Designing a minibinder against nucleoside 2-deoxyribosyltransferase

The target is nucleoside 2-deoxyribosyltransferase from Coriobacteriales.

Target sequence: MRLYVIGPVSGHERDNREAFEEARRELEAAGFKAVIPHDVVDAGDDWQLAMRQGIREMLRVRAGRPVYDGVAELPGLFGSRGARCERGVCGQLGIPHRTVGEWCAEGAAS

Starting binder: PSAAALALLQEKYDFLRDTVGIDDGDEIYQILRVVFRNSPEMMRATNAALREYRKLDRARNGN

A model of the two together, with the target as the first chain:
Amino acid sequence: MRLYVIGPVSGHERDNREAFEEARRELEAAGFKAVIPHDVVDAGDDWQLAMRQGIREMLRVRAGRPVYDGVAELPGLFGSRGARCERGVCGQLGIPHRTVGEWCAEGAAS
Amino acid sequence: PSAAALALLQEKYDFLRDTVGIDDGDEIYQILRVVFRNSPEMMRATNAALREYRKLDRARNGN
Repeated sequence: MRLYVIGPVSGHERDNREAFEEARRELEAAGFKAVIPHDVVDAGDDWQLAMRQGIREMLRVRAGRPVYDGVAELPGLFGSRGARCERGVCGQLGIPHRTVGEWCAEGAAS
Repeated sequence: PSAAALALLQEKYDFLRDTVGIDDGDEIYQILRVVFRNSPEMMRATNAALREYRKLDRARNGN
């Protein structure tokens, strides 16, 4: 299963990359493939473009199949307007979304 | 498809176009085929709308 990671980005040192990479390592150790926005979104300082690129990536379809099976949420998500927006899209479209810890617990149980 | 199914399809299409900002209708319908994959009625409505979209798009492009 491939997961897209969401969480607070703007306003953090290095766009919070270290927190996202740690989450990716934890998810991978639990048997998932994980993608962080830092590797797939390129919008510079344009917040609206970054939001749109991130949501568009999260929703990406290839060969009739979703690229991402679900969304993994970092701690502190509710303090980020962008991450709350992405989570809201998941709710509107029925995309599985769980915290990193919840995904890791599900991976260990399988 | 029922009137309710068509309304739901239009609602989610408009959400992707207007709120998310996706400007490619083909891309929108590919996403909606994933969203509605477990509803045969919604899949029929989505596929029919995608076929109509593609016809209109070809006519506009002059080929």

All structures and binding changes here are computer predictions, not laboratory measurements.

Problem: What does the edit Gly21 to Ser do to the starting binder?

Solution: Predicted binding is about the same, so the starting design stays. In this loop, glycine grazes target Arg52, and serine also brushes Arg56. Binder Asp23 loses its salt bridge to Arg56 and binder Gln30 its packing on target Val61, suggesting that neither contact is essential.

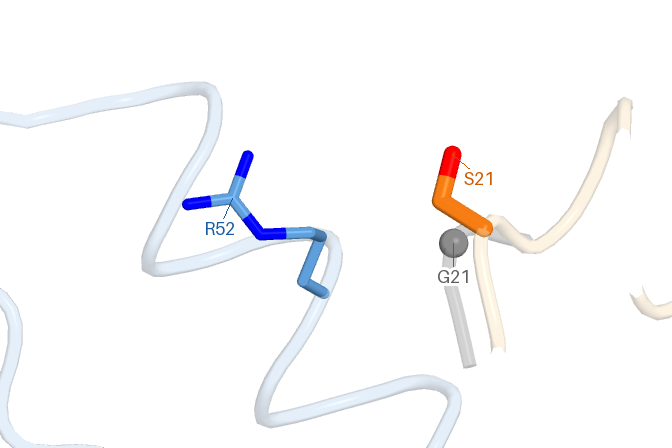
Gly21 to Ser near target Arg52, with the old side chain gray, the new one orange and target residues blue. Here and below, any dashes link polar atoms that lie close in one sampled model; a bond that most other predictions lack is treated as absent in the text.

Problem: How does Val20 to Arg, in the binder's first helix, fare?

Solution: It comes out far behind in the prediction and is dropped. Valine packs against target Ile55, while the arginine variant has no reliable placement. A long, charged side chain probably suits this hydrophobic contact poorly.

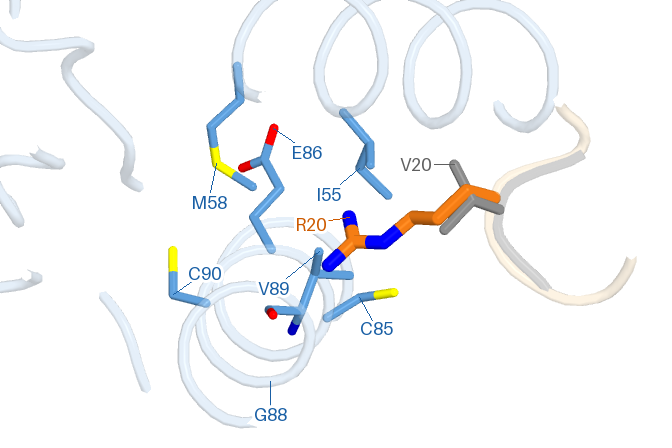
Val20 to Arg, overlaid on the earlier pose, near target Ile55, Met58 and Val89.

Problem: What follows from Phe15 to Trp together with Ile31 to Trp?

Solution: The modelled interface deteriorates, and the pair is discarded. Phe15, in the first helix, lies against target Val89, Gln92 and Leu93; Ile31, in the second, meets target Leu59. The variant's pose is uncertain, and either tryptophan could be too bulky.

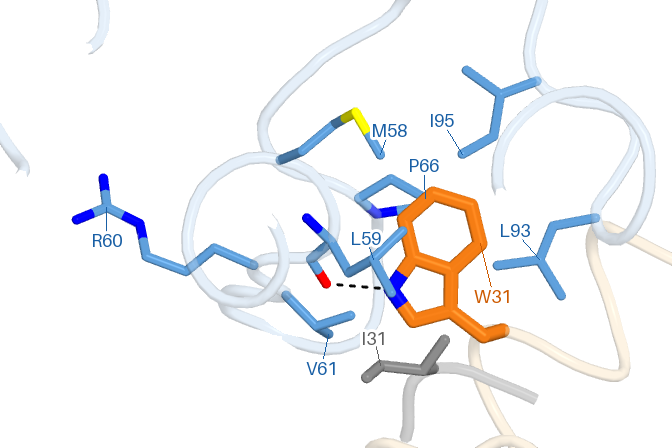
Ile31 to Trp near target Leu59, Val61 and Leu93.

Problem: What about Val20 to Ile?

Solution: The prediction hardly moves, and valine stays. Isoleucine keeps the contact with target Ile55, though binder Phe15 slips off target Val89. The extra carbon seems tolerated without adding anything.

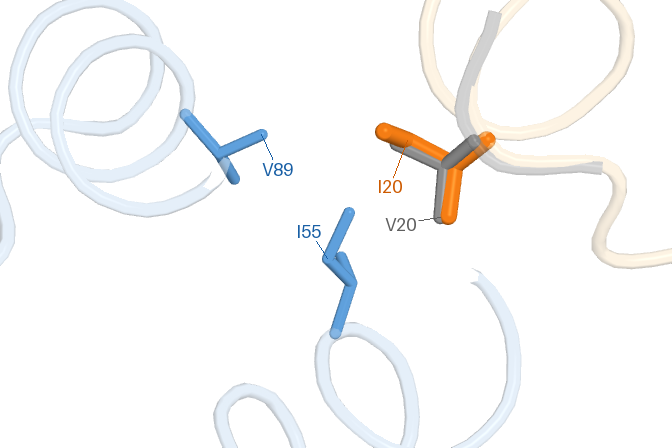
Val20 to Ile beside target Ile55 and Val89.

Problem: How does Ile31 to Tyr affect the binder?

Solution: It is predicted to impair binding and is not kept. Isoleucine rests on target Leu59, but with tyrosine no dependable pose emerges. A broad ring with a polar tip may fit badly against that aliphatic surface.

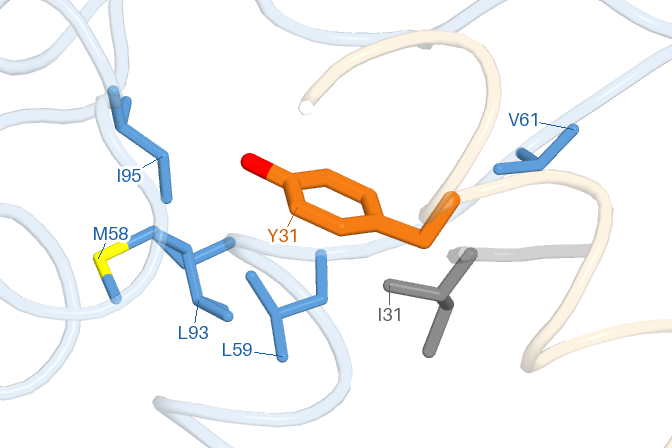
Ile31 to Tyr near target Met58, Leu59 and Val61.

Problem: What happens with Glu27 to Trp and Gln30 to Leu, both in the second helix?

Solution: The variant comes out behind in the prediction and is set aside. Glu27 forms a salt bridge with target Arg56, and Gln30 leans on target Val61. The new pose is unclear. Tryptophan cannot supply the negative charge, a plausible cause, though the leucine may also contribute.

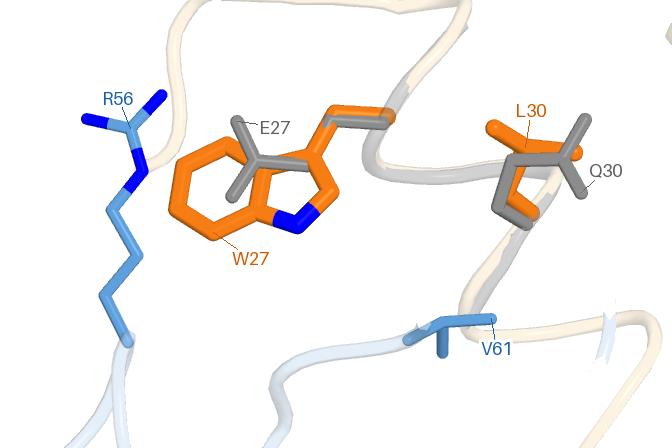
Glu27 to Trp and Gln30 to Leu, overlaid on the earlier pose, near target Arg56 and Val61.

Problem: What is the effect of Phe15 to Leu with Val20 to Ala?

Solution: The modelled interface improves, and this becomes the best design so far. Leu15 keeps target Gln92 and Leu93 but gives up Val89, while Ala20 touches target Arg56 as well as Ile55. Binder Ile31 gains target Val61, and binder Asp23 loses its salt bridge. Smaller side chains may let the helices settle more snugly, but neither edit can take the credit alone.

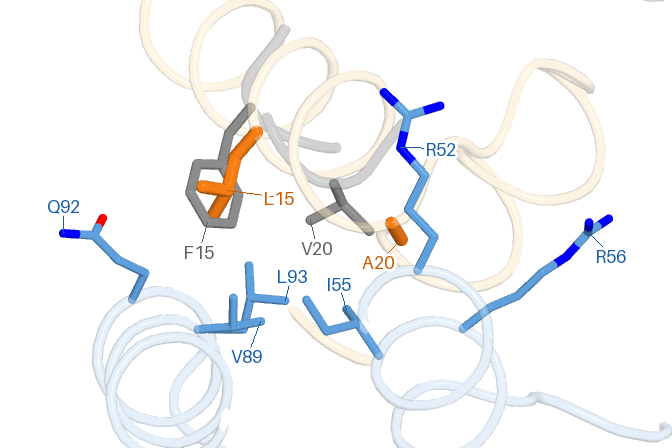
Phe15 to Leu and Val20 to Ala with target Ile55, Arg56, Gln92 and Leu93.

Problem: On this new background, what do Ala20 to Val and Gly25 to Pro do?

Solution: Predicted binding is essentially unchanged, and neither is adopted. Val20 retains target Ile55 but not Arg56, and binder Ile31 loses target Val61. Position 25, in the second helix, makes no lasting target contact as either residue. Alanine at 20 therefore seems dispensable.

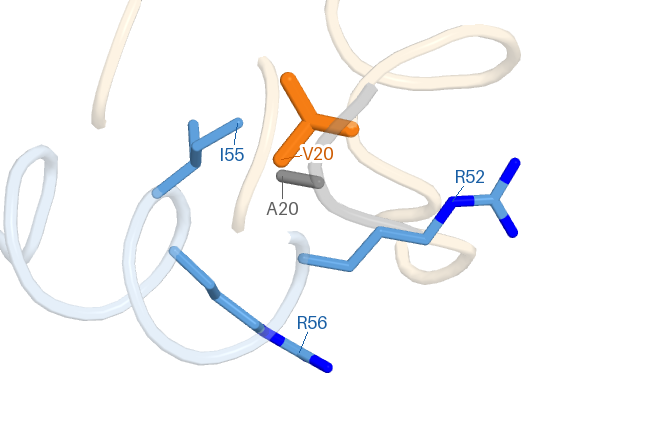
Ala20 to Val near target Arg52, Ile55 and Arg56.

Problem: How do Glu27 to Arg and Ile31 to Val fare together?

Solution: They are predicted to impair binding severely and are rejected. No trustworthy pose remains. Arginine would put a positive charge where glutamate pairs with target Arg56, and valine may fall short of target Leu59 and Val61, which isoleucine reaches. Either could be responsible.

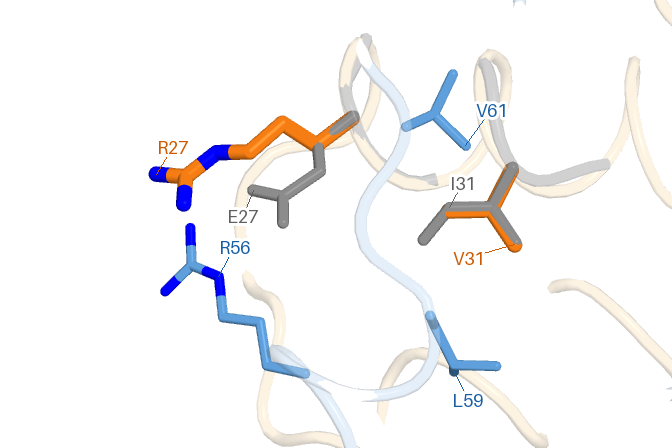
Glu27 to Arg and Ile31 to Val, overlaid on the earlier pose, near target Arg56, Leu59 and Val61.

Problem: What does Val35 to Ile, in the second helix, do?

Solution: It falls behind the best design so far in the prediction, so valine stays. Valine sits against target Leu93, whereas the isoleucine variant cannot be placed with confidence. There may be no room for another carbon.

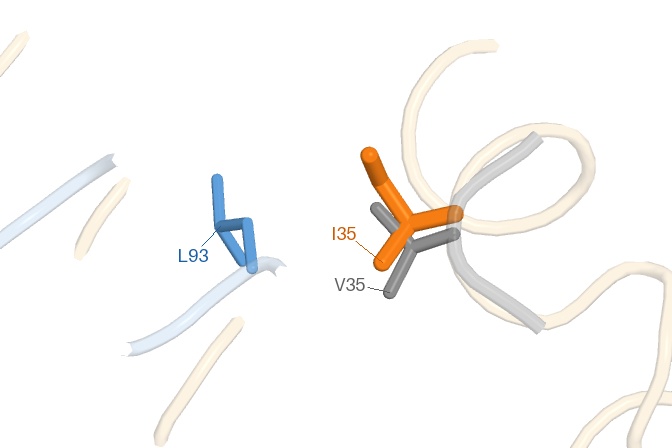
Val35 to Ile beside target Leu93.

Problem: What comes of Thr19 to Phe with Ala20 to Glu?

Solution: The modelled interface deteriorates sharply, and both are dropped. Thr19, in the first helix, skims target Arg52, Ile55 and Val89, while Ala20 nestles against Ile55 and Arg56. The variant has no settled pose. The ring may crowd the surface, or the charge may sit badly beside Ile55.

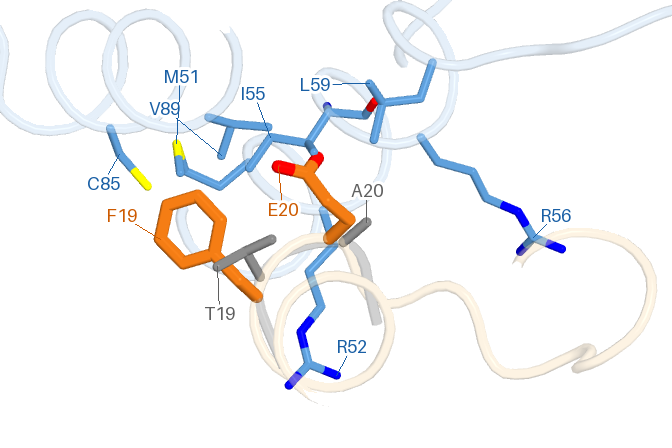
Thr19 to Phe and Ala20 to Glu, overlaid on the earlier pose, near target Arg52, Ile55, Arg56 and Val89.

Problem: How does Leu16 to Val, in the first helix, turn out?

Solution: It comes out far ahead in the prediction and becomes the best design so far. Leucine only grazes target Leu59 and Leu93, but valine packs against both, and binder Thr19 now rests on target Ile55. The shorter side chain plausibly lets the helix seat more closely on this hydrophobic patch.

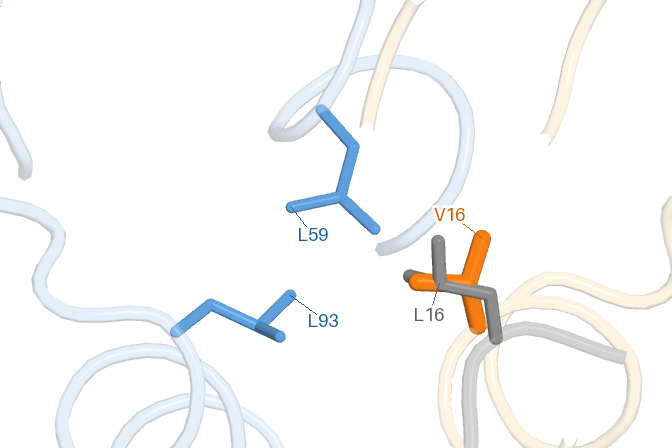
Leu16 to Val with target Leu59 and Leu93.

Problem: With Val16 in place, what does Ala20 to Pro do?

Solution: It is predicted to impair binding greatly and is discarded. Alanine touches target Ile55 and Arg56; the proline variant finds no convincing pose. Proline lacks the backbone hydrogen a helix needs, so it probably distorts this turn.

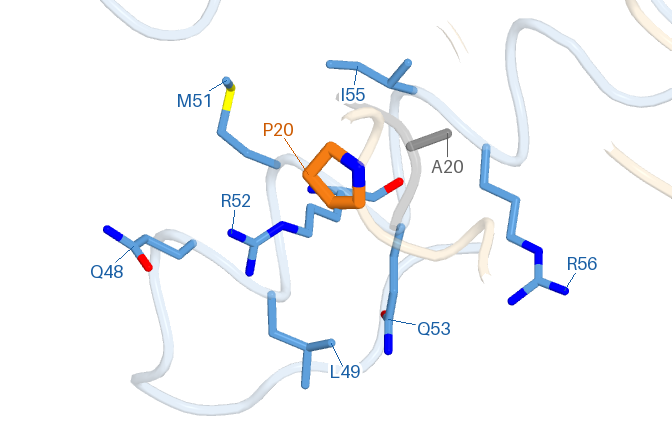
Ala20 to Pro, overlaid on the earlier pose, near target Arg52, Ile55 and Arg56.

Problem: What results from Val16 to Leu plus Gln30 to Glu?

Solution: The variant lands far behind in the prediction and is not kept. Leu16 again only brushes target Leu59 and Leu93, and binder Thr19 loses target Ile55. Position 30 grazes target Val61 either way. Since valine alone brought a large predicted gain, its removal is the likelier cause.

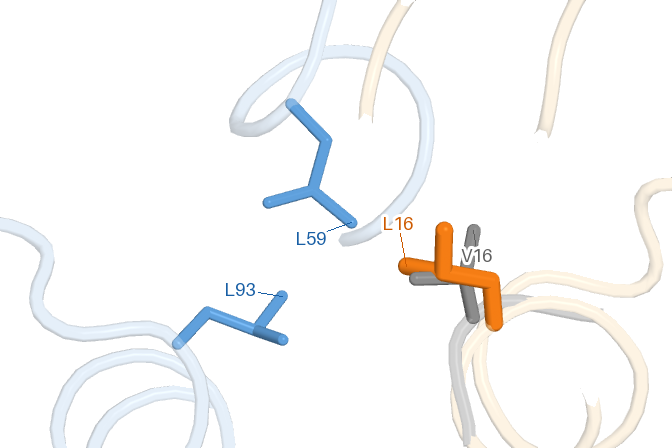
Val16 to Leu with target Leu59 and Leu93.

Problem: What do Thr19 to Tyr and Ile31 to Asp do?

Solution: The modelled interface deteriorates badly, so neither carries forward. Thr19 fits against target Ile55 and Val89, and Ile31 against target Leu59 and Val61. The new pose is unresolved. Tyrosine's bulk, aspartate's charge on a hydrophobic surface, or both could explain this.

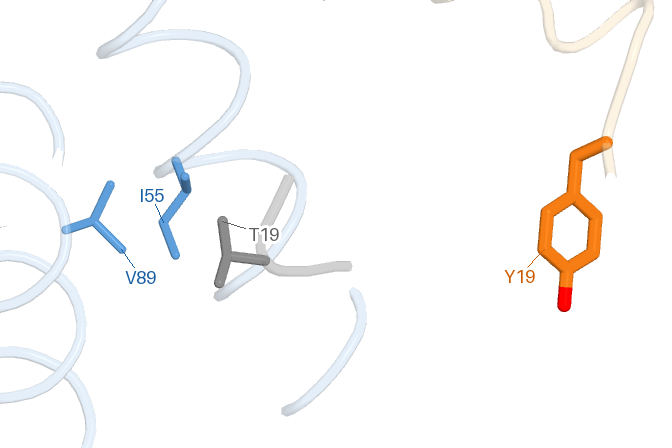
Thr19 to Tyr, overlaid on the earlier pose, near target Ile55 and Val89.

Problem: How does the binder respond to Asp18 to Ala with Glu27 to Gln?

Solution: Predicted binding is much impaired, and the pair is dropped. Asp18, in the first helix, only skims target Arg52, whereas Glu27 bridges to Arg56. No firm pose is found. Both edits remove negative charge near arginines; the salt bridge seems the likelier loss, though it is not tested alone.

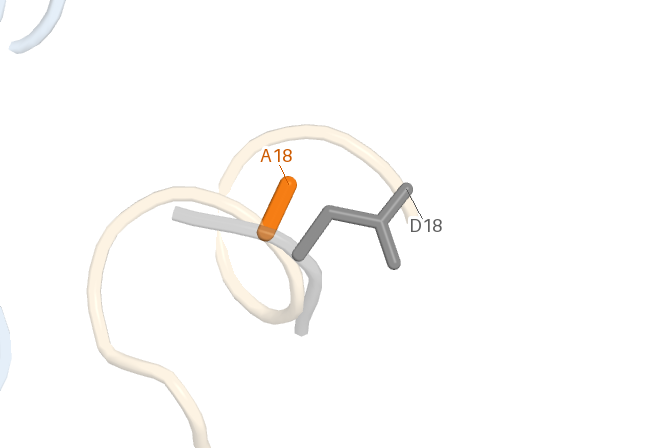
Asp18 to Ala, overlaid on the earlier pose, with no target residue close enough to draw.

Problem: What is the outcome of Ile31 to Arg?

Solution: It trails far behind in the prediction, and isoleucine stays. The variant cannot be positioned reliably. Arginine presumably replaces hydrophobic packing on target Leu59 and Val61 with a charge that nearby target arginines repel.

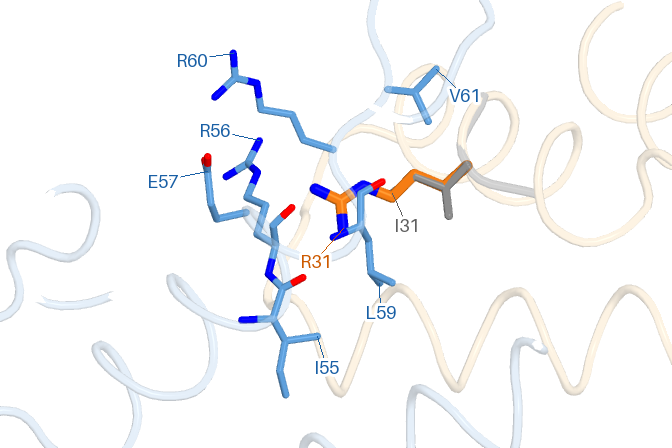
Ile31 to Arg, overlaid on the earlier pose, near target Arg56, Leu59, Arg60 and Val61.

Problem: What happens with Leu15 to Phe and Thr19 to Glu?

Solution: The prediction is about level, leaving the best design so far in place. Phe15 adds target Val89 to its contacts with Gln92 and Leu93, while binder Val16 loses target Leu59. Glu19 keeps threonine's packing on target Ile55 and Val89, perhaps through its carbon stem. These gains and losses may cancel.

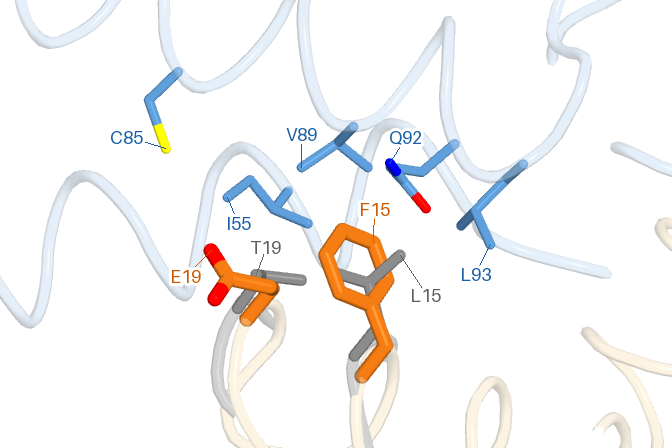
Leu15 to Phe and Thr19 to Glu with target Ile55, Val89, Gln92 and Leu93.

Problem: What do Glu11 to Met and Lys12 to Ile, in the first helix, bring?

Solution: The modelled interface deteriorates steeply, and both are rejected. Glu11 merely brushes target Gln92, but Lys12 hydrogen-bonds to its side chain and backbone. The variant's pose is in doubt. Isoleucine's side chain cannot make those bonds, a likely cause, although the methionine may share the blame.

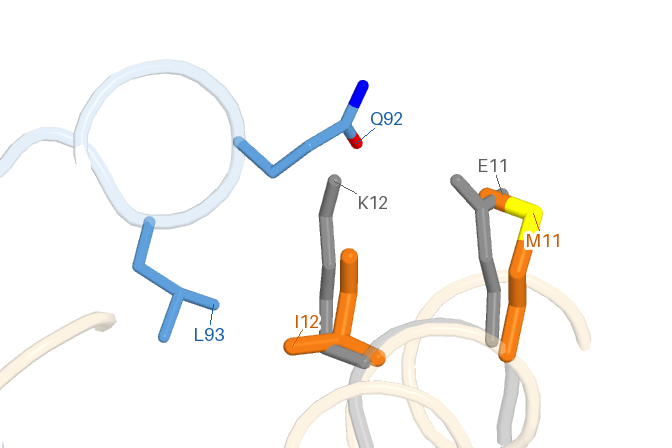
Glu11 to Met and Lys12 to Ile, overlaid on the earlier pose, near target Gln92 and Leu93.

The best design overall carries Phe15 to Leu, Leu16 to Val and Val20 to Ala. It comes out far ahead of the start in the prediction, with a confidently modelled interface.

Final binder: PSAAALALLQEKYDLVRDTAGIDDGDEIYQILRVVFRNSPEMMRATNAALREYRKLDRARNGN

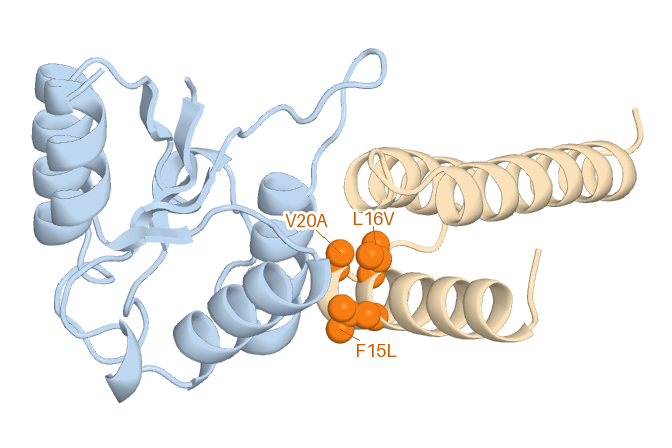
The final complex, with the target pale blue, the binder pale orange and the changed side chains as orange spheres.

For this target, the predictions favor compact hydrophobic side chains on two helices. Binder Val16, the clearest gain, meets target Leu59 and Leu93. Binder Ile31 covers target Leu59 and Val61, binder Val34 meets target Val61 and Pro66, and binder Val35 meets target Leu93. Position 20 accepts alanine, valine or isoleucine against target Ile55. Leucine or phenylalanine serves at 15, and threonine or glutamate at 19.

The predictions also favor keeping binder Lys12 for target Gln92 and binder Glu27 for target Arg56, which binder Ile22 also touches, though the evidence for 12 and 27 comes from paired edits. They disfavor leucine at 16, arginine or proline at 20, tyrosine or arginine at 31, isoleucine at 35 and, less certainly, aromatic rings at 19.